Designing an antibody against a DUF5133 protein

The target is a DUF5133 domain-containing protein from Streptomycetaceae: MLAHPETLKRLVDRYETLRQQTGGRSPDTGERRELEDVSYTLCVATATRDISSALAVARARVCATRDRSEQAREAGERPGG

The starting antibody Fv, with its heavy chain (HC) and light chain (LC) each numbered sequentially: VH: EVQLVESGGGLVQPGGSLRLSCAASGFTLSSALVSWVRQAPGKGLEWVSVITFAPITTYADSVKGRFTISRHNSKNTLYLQMNSLRAEDTAVYYCARPGPKRTVWGQGTTVTVSS VL: DIVMTQSPSFLSASVGDRVTITCRASQGVQFNGLAWYQQKPGKAPKLLIYATSSRLSGVPSRFSGSGSGTEFTLTISSLQPEDFATYYCQQLNSDLRLTFGQGTKLEIK

Modelled complex:
Amino acid sequence: MLAHPETLKRLVDRYETLRQQTGGRSPDTGERRELEDVSYTLCVATATRDISSALAVARARVCATRDRSEQAREAGERPGG
Amino acid sequence: EVQLVESGGGLVQPGGSLRLSCAASGFTLSSALVSWVRQAPGKGLEWVSVITFAPITTYADSVKGRFTISRHNSKNTLYLQMNSLRAEDTAVYYCARPGPKRTVWGQGTTVTVSS
Amino acid sequence: DIVMTQSPSFLSASVGDRVTITCRASQGVQFNGLAWYQQKPGKAPKLLIYATSSRLSGVPSRFSGSGSGTEFTLTISSLQPEDFATYYCQQLNSDLRLTFGQGTKLEIK
């Protein structure tokens, strides 16, 4: 079972913030430990085995929630609808 | 070296309050999933609460509404505020950092709830 | 919450024996969240197996874990004197909630 989309978005946002702090360079020991901890939590929350899969699942779920919200707004704007 | 050290245990009367602390070193607490786990005398392990980096908090049903997990990031310290204590809360309380490579448990702090 | 039931709750065995401890879950458990711990009296628990089957560095090769879905096992292939302890399974689910099995006390025969 996956965590709720809003939970997943908060986890991903924190992961991306941490990755930006390294700027794409190789992380030092402390940064590596932080990334490992955040990655573990994301994998558990998405029921996946690695961080790449975790991010893919999380982003897809967040994206699907936005698409439903956008469709509801567009349907409400249509004449007769 | 990764370490967790609990403190703040003691004797308290039923209905009382106590705050436990867990000092972390060797890793950044605010980036980890960390938890409190307790063990009553002669009994098994019982999960109490979790906090994540985001933060997200979860609680065992037996303590929900009475206990609050929190952390102080600049002190790298985890807390457990325990209110409305009952005799069945008597236990050794451990803080733990579950993780595949660097799982660590503290040595525990003892809470005794007795008249 | 997912209930973890261990069997047996108590086991008596001799040095050199092969021992299997089973943990059954009330619903499916993700492999990353399943772990096995060893605890000796007066000590904090010690992680042995994480992610169902991954042995933590420094844990002897006689310990192994397996399983999927709702059934998981810890196997000790040849008991040593230092293996007499209480063993717990633990799951961590996607709602970030943990549960432990009730424990299996392994004593010398």

Every structure and outcome here is a computed prediction, and nothing has been measured.

Round 1 tries HC Ser31Lys + HC Phe53Glu, which ranks far lower than the start. Originally, HC Ser31 hydrogen-bonds to target Glu34, and HC Phe53 rests against target Leu11, Arg14, Val38 and Thr41. The variant cannot be placed reliably, so its contacts are unknown, though putting a charge in that partly greasy patch may be costly.

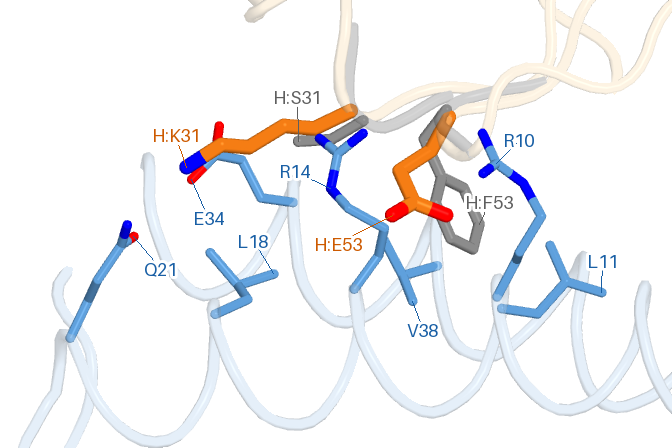
HC Ser31Lys + HC Phe53Glu overlaid on the starting pose near target Leu11, Arg14, Glu34 and Val38, with old side chains gray, new ones orange and target residues blue. Each close-up shows one of several predicted models, with close polar atoms joined by dashes; the text goes by what most predictions agree on, which may be fewer bonds.

In round 2, HC Ser30Glu + LC Phe31Trp ranks about level with the start. HC Glu30 gains a salt bridge to target Arg14, and LC Trp31 leans on target Arg49 as phenylalanine did. The new ion pair may only just repay the cost of shedding water. The start remains the current lead.

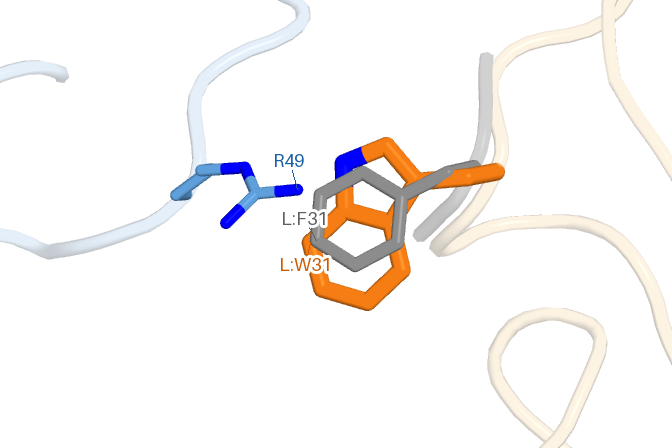
LC Phe31Trp beside target Arg49.

Round 3, HC Ser31Gly + HC Phe53Gln + HC Ala54Val + HC Thr57Ile, also leaves the ranking about unchanged. HC Gly31 gives up the hydrogen bond to target Glu34, while HC Gln53 bonds to target Thr41 and the Asp37 backbone. HC Val54 trades a backbone bond to target Arg10 for contact with Leu11, and HC position 57 stays out of the interface. Gains and losses may cancel.

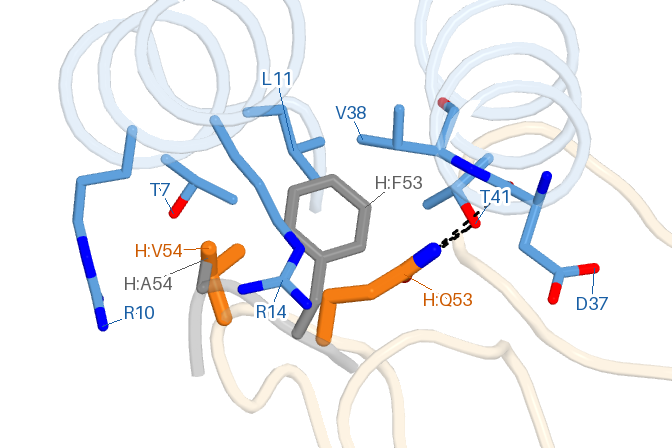
HC Phe53Gln + HC Ala54Val among target Arg10, Leu11, Arg14, Asp37 and Thr41.

Round 4 brings HC Ala54Val + HC Pro98Ile + LC Ser94Ala + LC Leu96Phe, which is predicted to stabilize the complex and becomes the current lead. Where LC Leu96 only grazed target Val44, the larger phenylalanine lies against target Thr41, Val44 and Ala45. LC Ala94 replaces a hydrogen bond to the target's Met1 backbone with nonpolar contact. HC Val54 again reaches target Leu11, and HC Ile98 hardly meets the target. Better filling beside the target helix is a plausible cause, but no swap is tested alone.

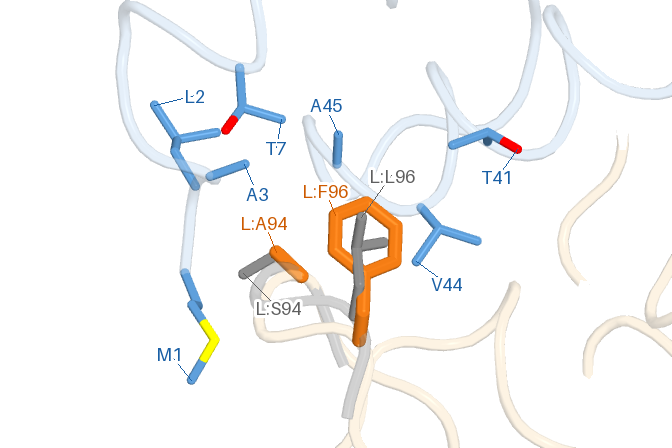
LC Ser94Ala + LC Leu96Phe with target Met1, Leu2, Thr41, Val44 and Ala45.

HC Arg102His + LC Ala94Asn, in round 5, roughly ties with the current lead and is not kept. HC Arg102 forms a salt bridge with target Glu36 but sits near the target's positive Arg32 and Arg33. Histidine hydrogen-bonds to that glutamate instead, perhaps shedding attraction and repulsion together. LC Asn94 restores a bond to the target's Met1 backbone.

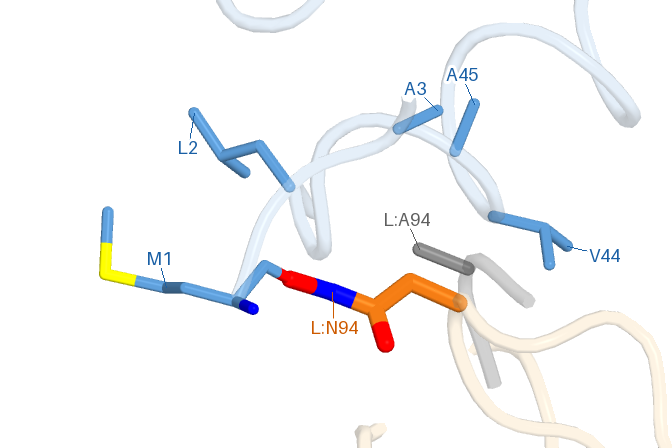
LC Ala94Asn near target Met1, Leu2 and Ala45.

Round 6 combines HC Phe53Trp + HC Arg102Phe + LC Phe31Leu + LC Asn93His and ranks lower. The bulkier HC Trp53 meets target Arg10 in place of Leu11, HC Phe102 loses the salt bridge to target Glu36, and LC Leu31 only brushes target Arg49. LC position 93 stays marginal. Any of these losses could contribute.

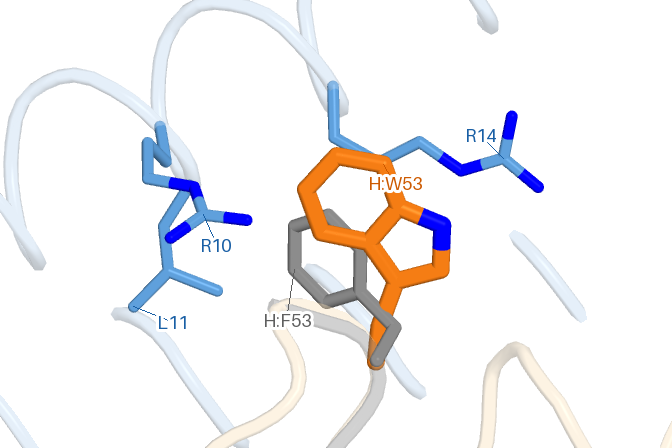
HC Phe53Trp with target Arg10, Leu11 and Arg14.

In round 7, HC Leu33Ala + LC Phe31Leu is predicted to destabilize the complex. The swapped residues' contacts do little to explain this: HC position 33 still skims target Thr41, and LC Leu31 keeps contact with target Arg49. Neighboring LC Asn32 does lose its hydrogen bond to the target's Thr48 backbone, so the cost may be indirect.

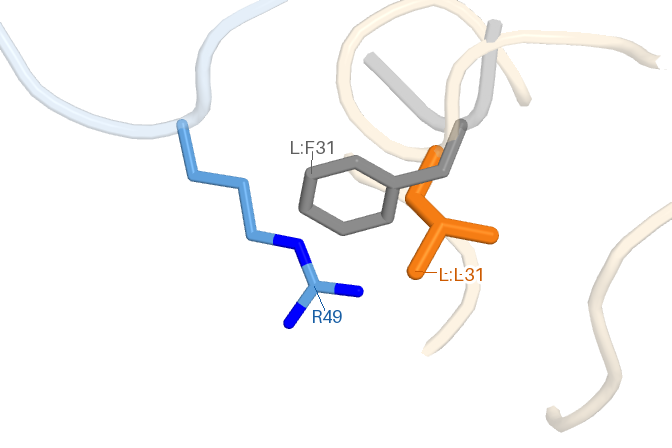
LC Phe31Leu next to target Arg49.

Round 8, HC Leu33Val + HC Val54Ala, makes little difference, and the current lead stays. HC Val33 settles against target Tyr40 and Thr41, while HC Ala54 gives up side-chain contact with target Arg10 and Leu11 and regains its backbone bond to that arginine. This hints that HC Val54 is not essential to the gain in round 4.

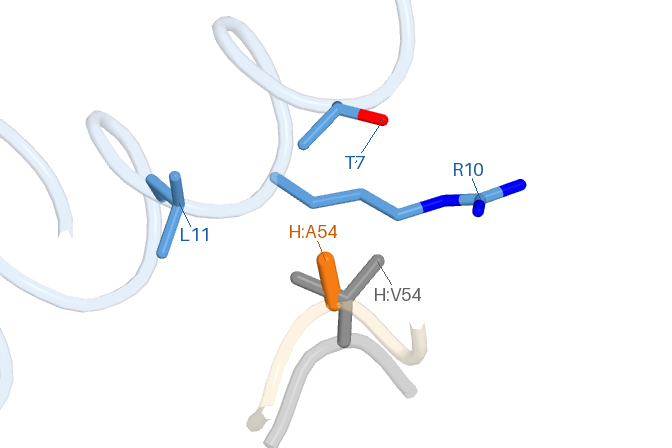
HC Val54Ala alongside target Thr7, Arg10 and Leu11.

With HC Ser31Lys + LC Gly33Met in round 9, the ranking again holds steady. HC Lys31 exchanges serine's hydrogen bonds to target Arg14 and Glu34 for contact along Leu18, Glu34 and Val38. LC Met33 reaches target Tyr40, Cys43 and Val44, but other LC contacts with target Met1 and Val44 disappear. Since the lysine is tolerated here, HC Glu53 looks the likelier culprit in round 1.

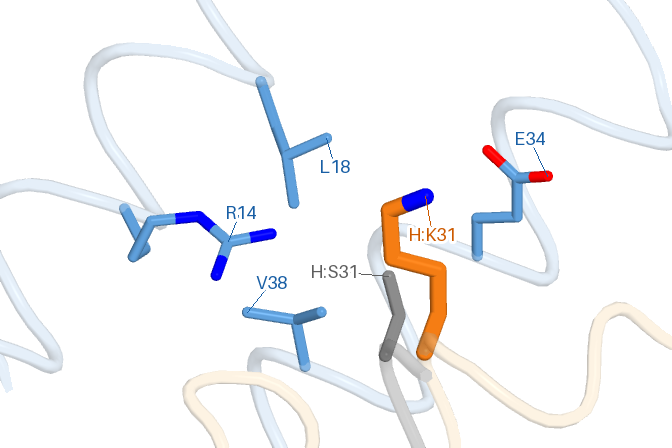
HC Ser31Lys amid target Arg14, Leu18, Glu34 and Val38.

Round 10 tests HC Phe53Gln + LC Ala94Ser and comes out about even. HC Gln53 leaves target Leu11 and Arg14 to touch Val38 and hydrogen-bond with Thr41 and the Asp37 backbone. LC Ser94 recovers its bond to the target's Met1 backbone. Neutral polar groups seem acceptable at both sites, but neither swap is carried forward from this round.

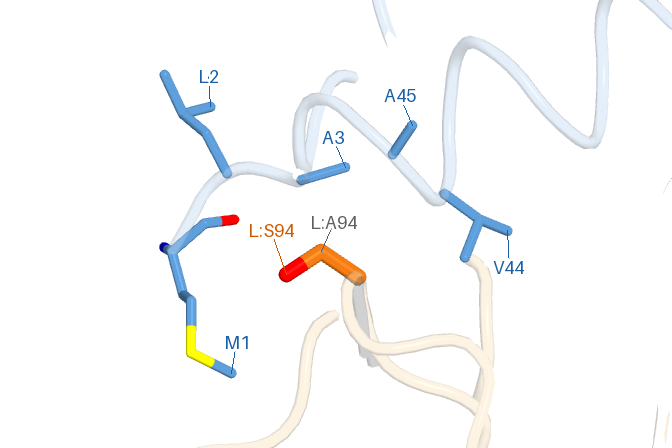
LC Ala94Ser by target Met1, Leu2 and Ala45.

Round 11, HC Gly99Ala + LC Phe31Trp + LC Asn93Asp + LC Phe96Tyr, ranks lower. LC Tyr96 gains a hydrogen bond to the target's Thr41 backbone but loses contact with Ala45, suggesting that a hydroxyl fits this spot poorly. LC Trp31 stays on target Arg49, and HC Ala99 and LC Asp93 remain at the fringe, though none can be ruled out as a cause.

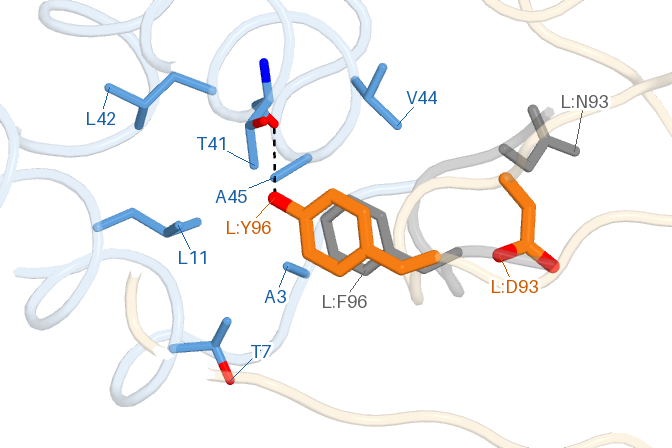
LC Asn93Asp + LC Phe96Tyr with target Thr41, Val44 and Ala45.

In round 12, HC Thr28Arg + HC Val54Tyr + HC Arg97Asp + HC Arg102Glu is predicted to destabilize the complex. The salt bridges from HC Arg97 to target Asp37 and from HC Arg102 to target Glu36 both vanish. HC Asp97 pairs with target Arg33 instead, but sits close to the like charge of target Asp37. HC Tyr54 loses target Leu11, while HC Arg28 stays against target Glu34. Reversing charge opposite an acidic stretch is the likeliest problem.

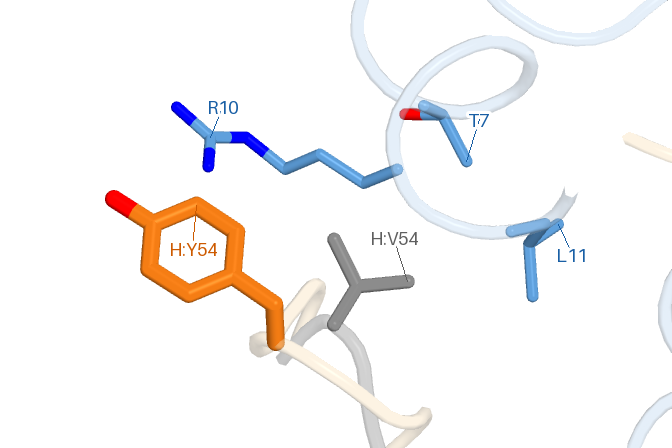
HC Val54Tyr near target Thr7, Arg10 and Leu11.

HC Phe53Gly + LC Asp95Asn ranks about the same in round 13, leaving the current lead in place. Glycine removes the ring's contacts with target Leu11 and Arg14, and LC Asn95 lets go of target Met1. Nothing visibly compensates, so these contacts may contribute less than they appear to.

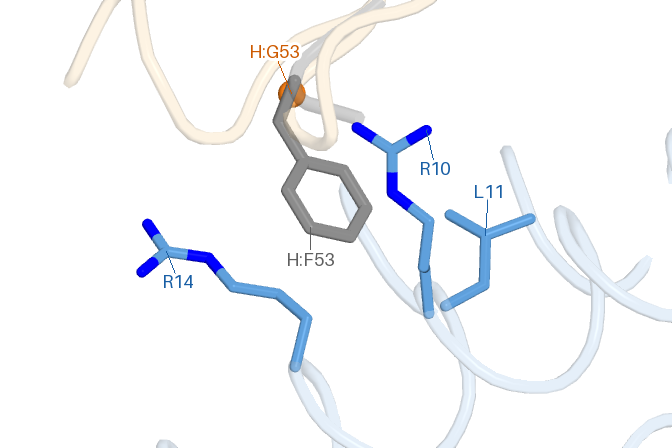
HC Phe53Gly opposite target Arg10, Leu11 and Arg14.

Round 14 pairs HC Phe53Gln + HC Pro100Arg, which ranks higher and becomes the current lead. HC Gln53 again trades the ring's contacts for hydrogen bonds to target Thr41 and the Asp37 backbone. HC Arg100 lies against target Tyr40, as proline did. Glutamine brought no net gain in rounds 3 and 10, which points to the arginine or the combination. Extra positive charge may suit the nearby target Glu36 and Asp37, although no new salt bridge appears.

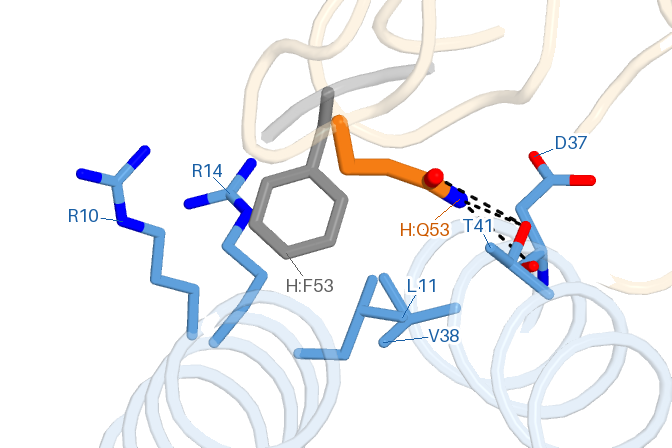
HC Phe53Gln among target Leu11, Arg14, Asp37, Val38 and Thr41.

Round 15, HC Thr28Trp + HC Ser31Ala + HC Leu33Glu + HC Arg97Glu, ranks far lower than the current lead. HC Trp28 loses touch with target Glu34, and HC Ala31 cannot make serine's bonds to target Arg14 and Glu34. HC Glu33 brings a charge near target Tyr40 and Thr41. HC Glu97 faces target Asp37 with like charge, and new salt bridges from it to target Arg33 and from HC Arg100 to target Asp37 apparently fail to compensate.

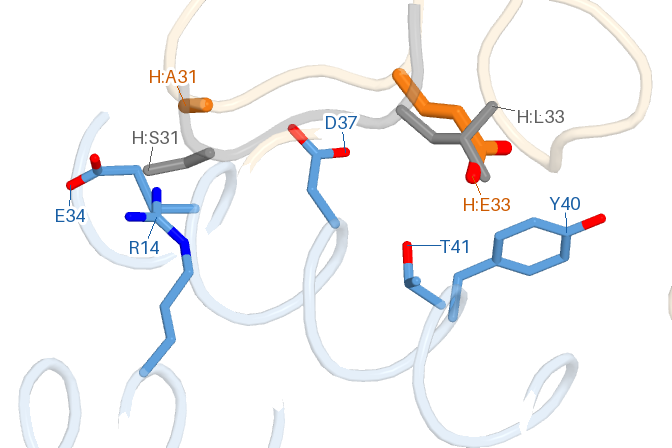
HC Ser31Ala + HC Leu33Glu with target Arg14, Glu34, Tyr40 and Thr41.

In round 16, HC Ile98Val + LC Gln30Trp + LC Gly33Val + LC Asn93Ile is predicted to destabilize the complex. LC Trp30 touches target Ala47 and Thr48 but lacks glutamine's bond to the target's Val44 backbone. LC Asn32 also loses hydrogen bonds to target Tyr40 and Cys43, LC Ile93 leaves target Met1, and both new valines make only glancing contact. Greasy bulk seems a poor substitute for this polar network.

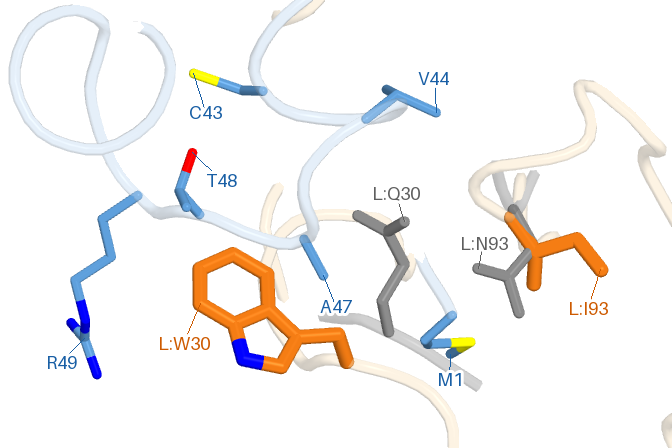
LC Gln30Trp + LC Asn93Ile around target Met1, Val44, Ala47 and Thr48.

Round 17 tries HC Ser31Gly + HC Gly99Ala, with essentially no change in rank. HC Gly31 drops the hydrogen bonds to target Arg14 and Glu34, but the HC Ser30 backbone picks up that arginine, perhaps softening the loss. HC Ala99 scarcely reaches target Asp37 and Tyr40. Neither swap is kept.

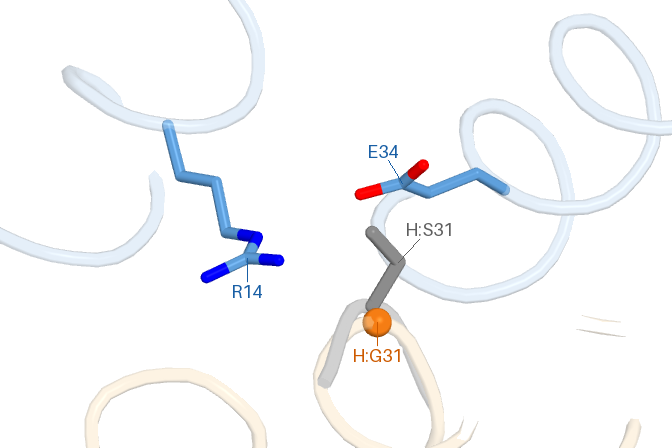
HC Ser31Gly beside target Arg14 and Glu34.

The best design overall comes from round 14 and carries HC Phe53Gln + HC Ala54Val + HC Pro98Ile + HC Pro100Arg + LC Ser94Ala + LC Leu96Phe. It ranks far higher than the start, and its interface is predicted with confidence.

Its sequence is: VH: EVQLVESGGGLVQPGGSLRLSCAASGFTLSSALVSWVRQAPGKGLEWVSVITQVPITTYADSVKGRFTISRHNSKNTLYLQMNSLRAEDTAVYYCARIGRKRTVWGQGTTVTVSS VL: DIVMTQSPSFLSASVGDRVTITCRASQGVQFNGLAWYQQKPGKAPKLLIYATSSRLSGVPSRFSGSGSGTEFTLTISSLQPEDFATYYCQQLNADFRLTFGQGTKLEIK

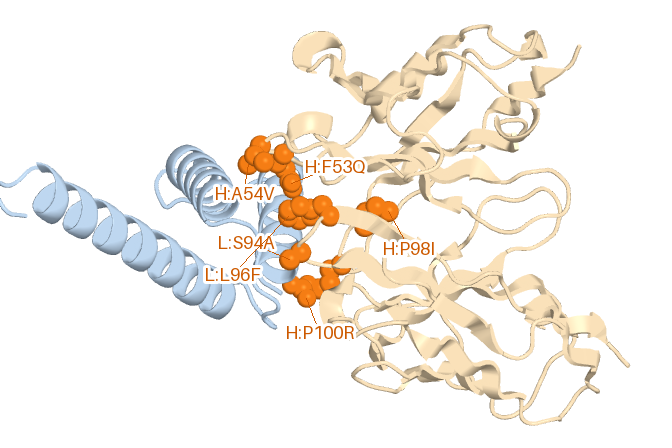
The whole final complex, with the target pale blue, the binder pale orange and side chains that differ from the start as orange spheres.

The predictions favor a binder that answers the target's acidic Glu36 and Asp37 with positive charge. HC Arg97 supplies a salt bridge, and both variants that make it acidic rank lower, though each carries other swaps. Arginine also suits HC position 100, against target Tyr40, while HC position 102 accepts arginine or histidine.

Around target Thr41 and Ala45, the predictions favor phenylalanine at LC position 96, with a small residue at LC position 94 beside the target's N-terminus. They also favor keeping LC Gln30 and LC Asn32 to hydrogen-bond with the target backbone, and an aromatic ring at LC position 31 against target Arg49. Neutral glutamine fits HC position 53, although that site and HC position 31 both tolerate quite different side chains.

The swaps to avoid, all judged from combinations, are acids at HC positions 33, 53 and 97, very large rings at HC positions 53 and 54, leucine at LC position 31, tyrosine at LC position 96, and hydrophobic bulk that displaces the LC hydrogen bonds.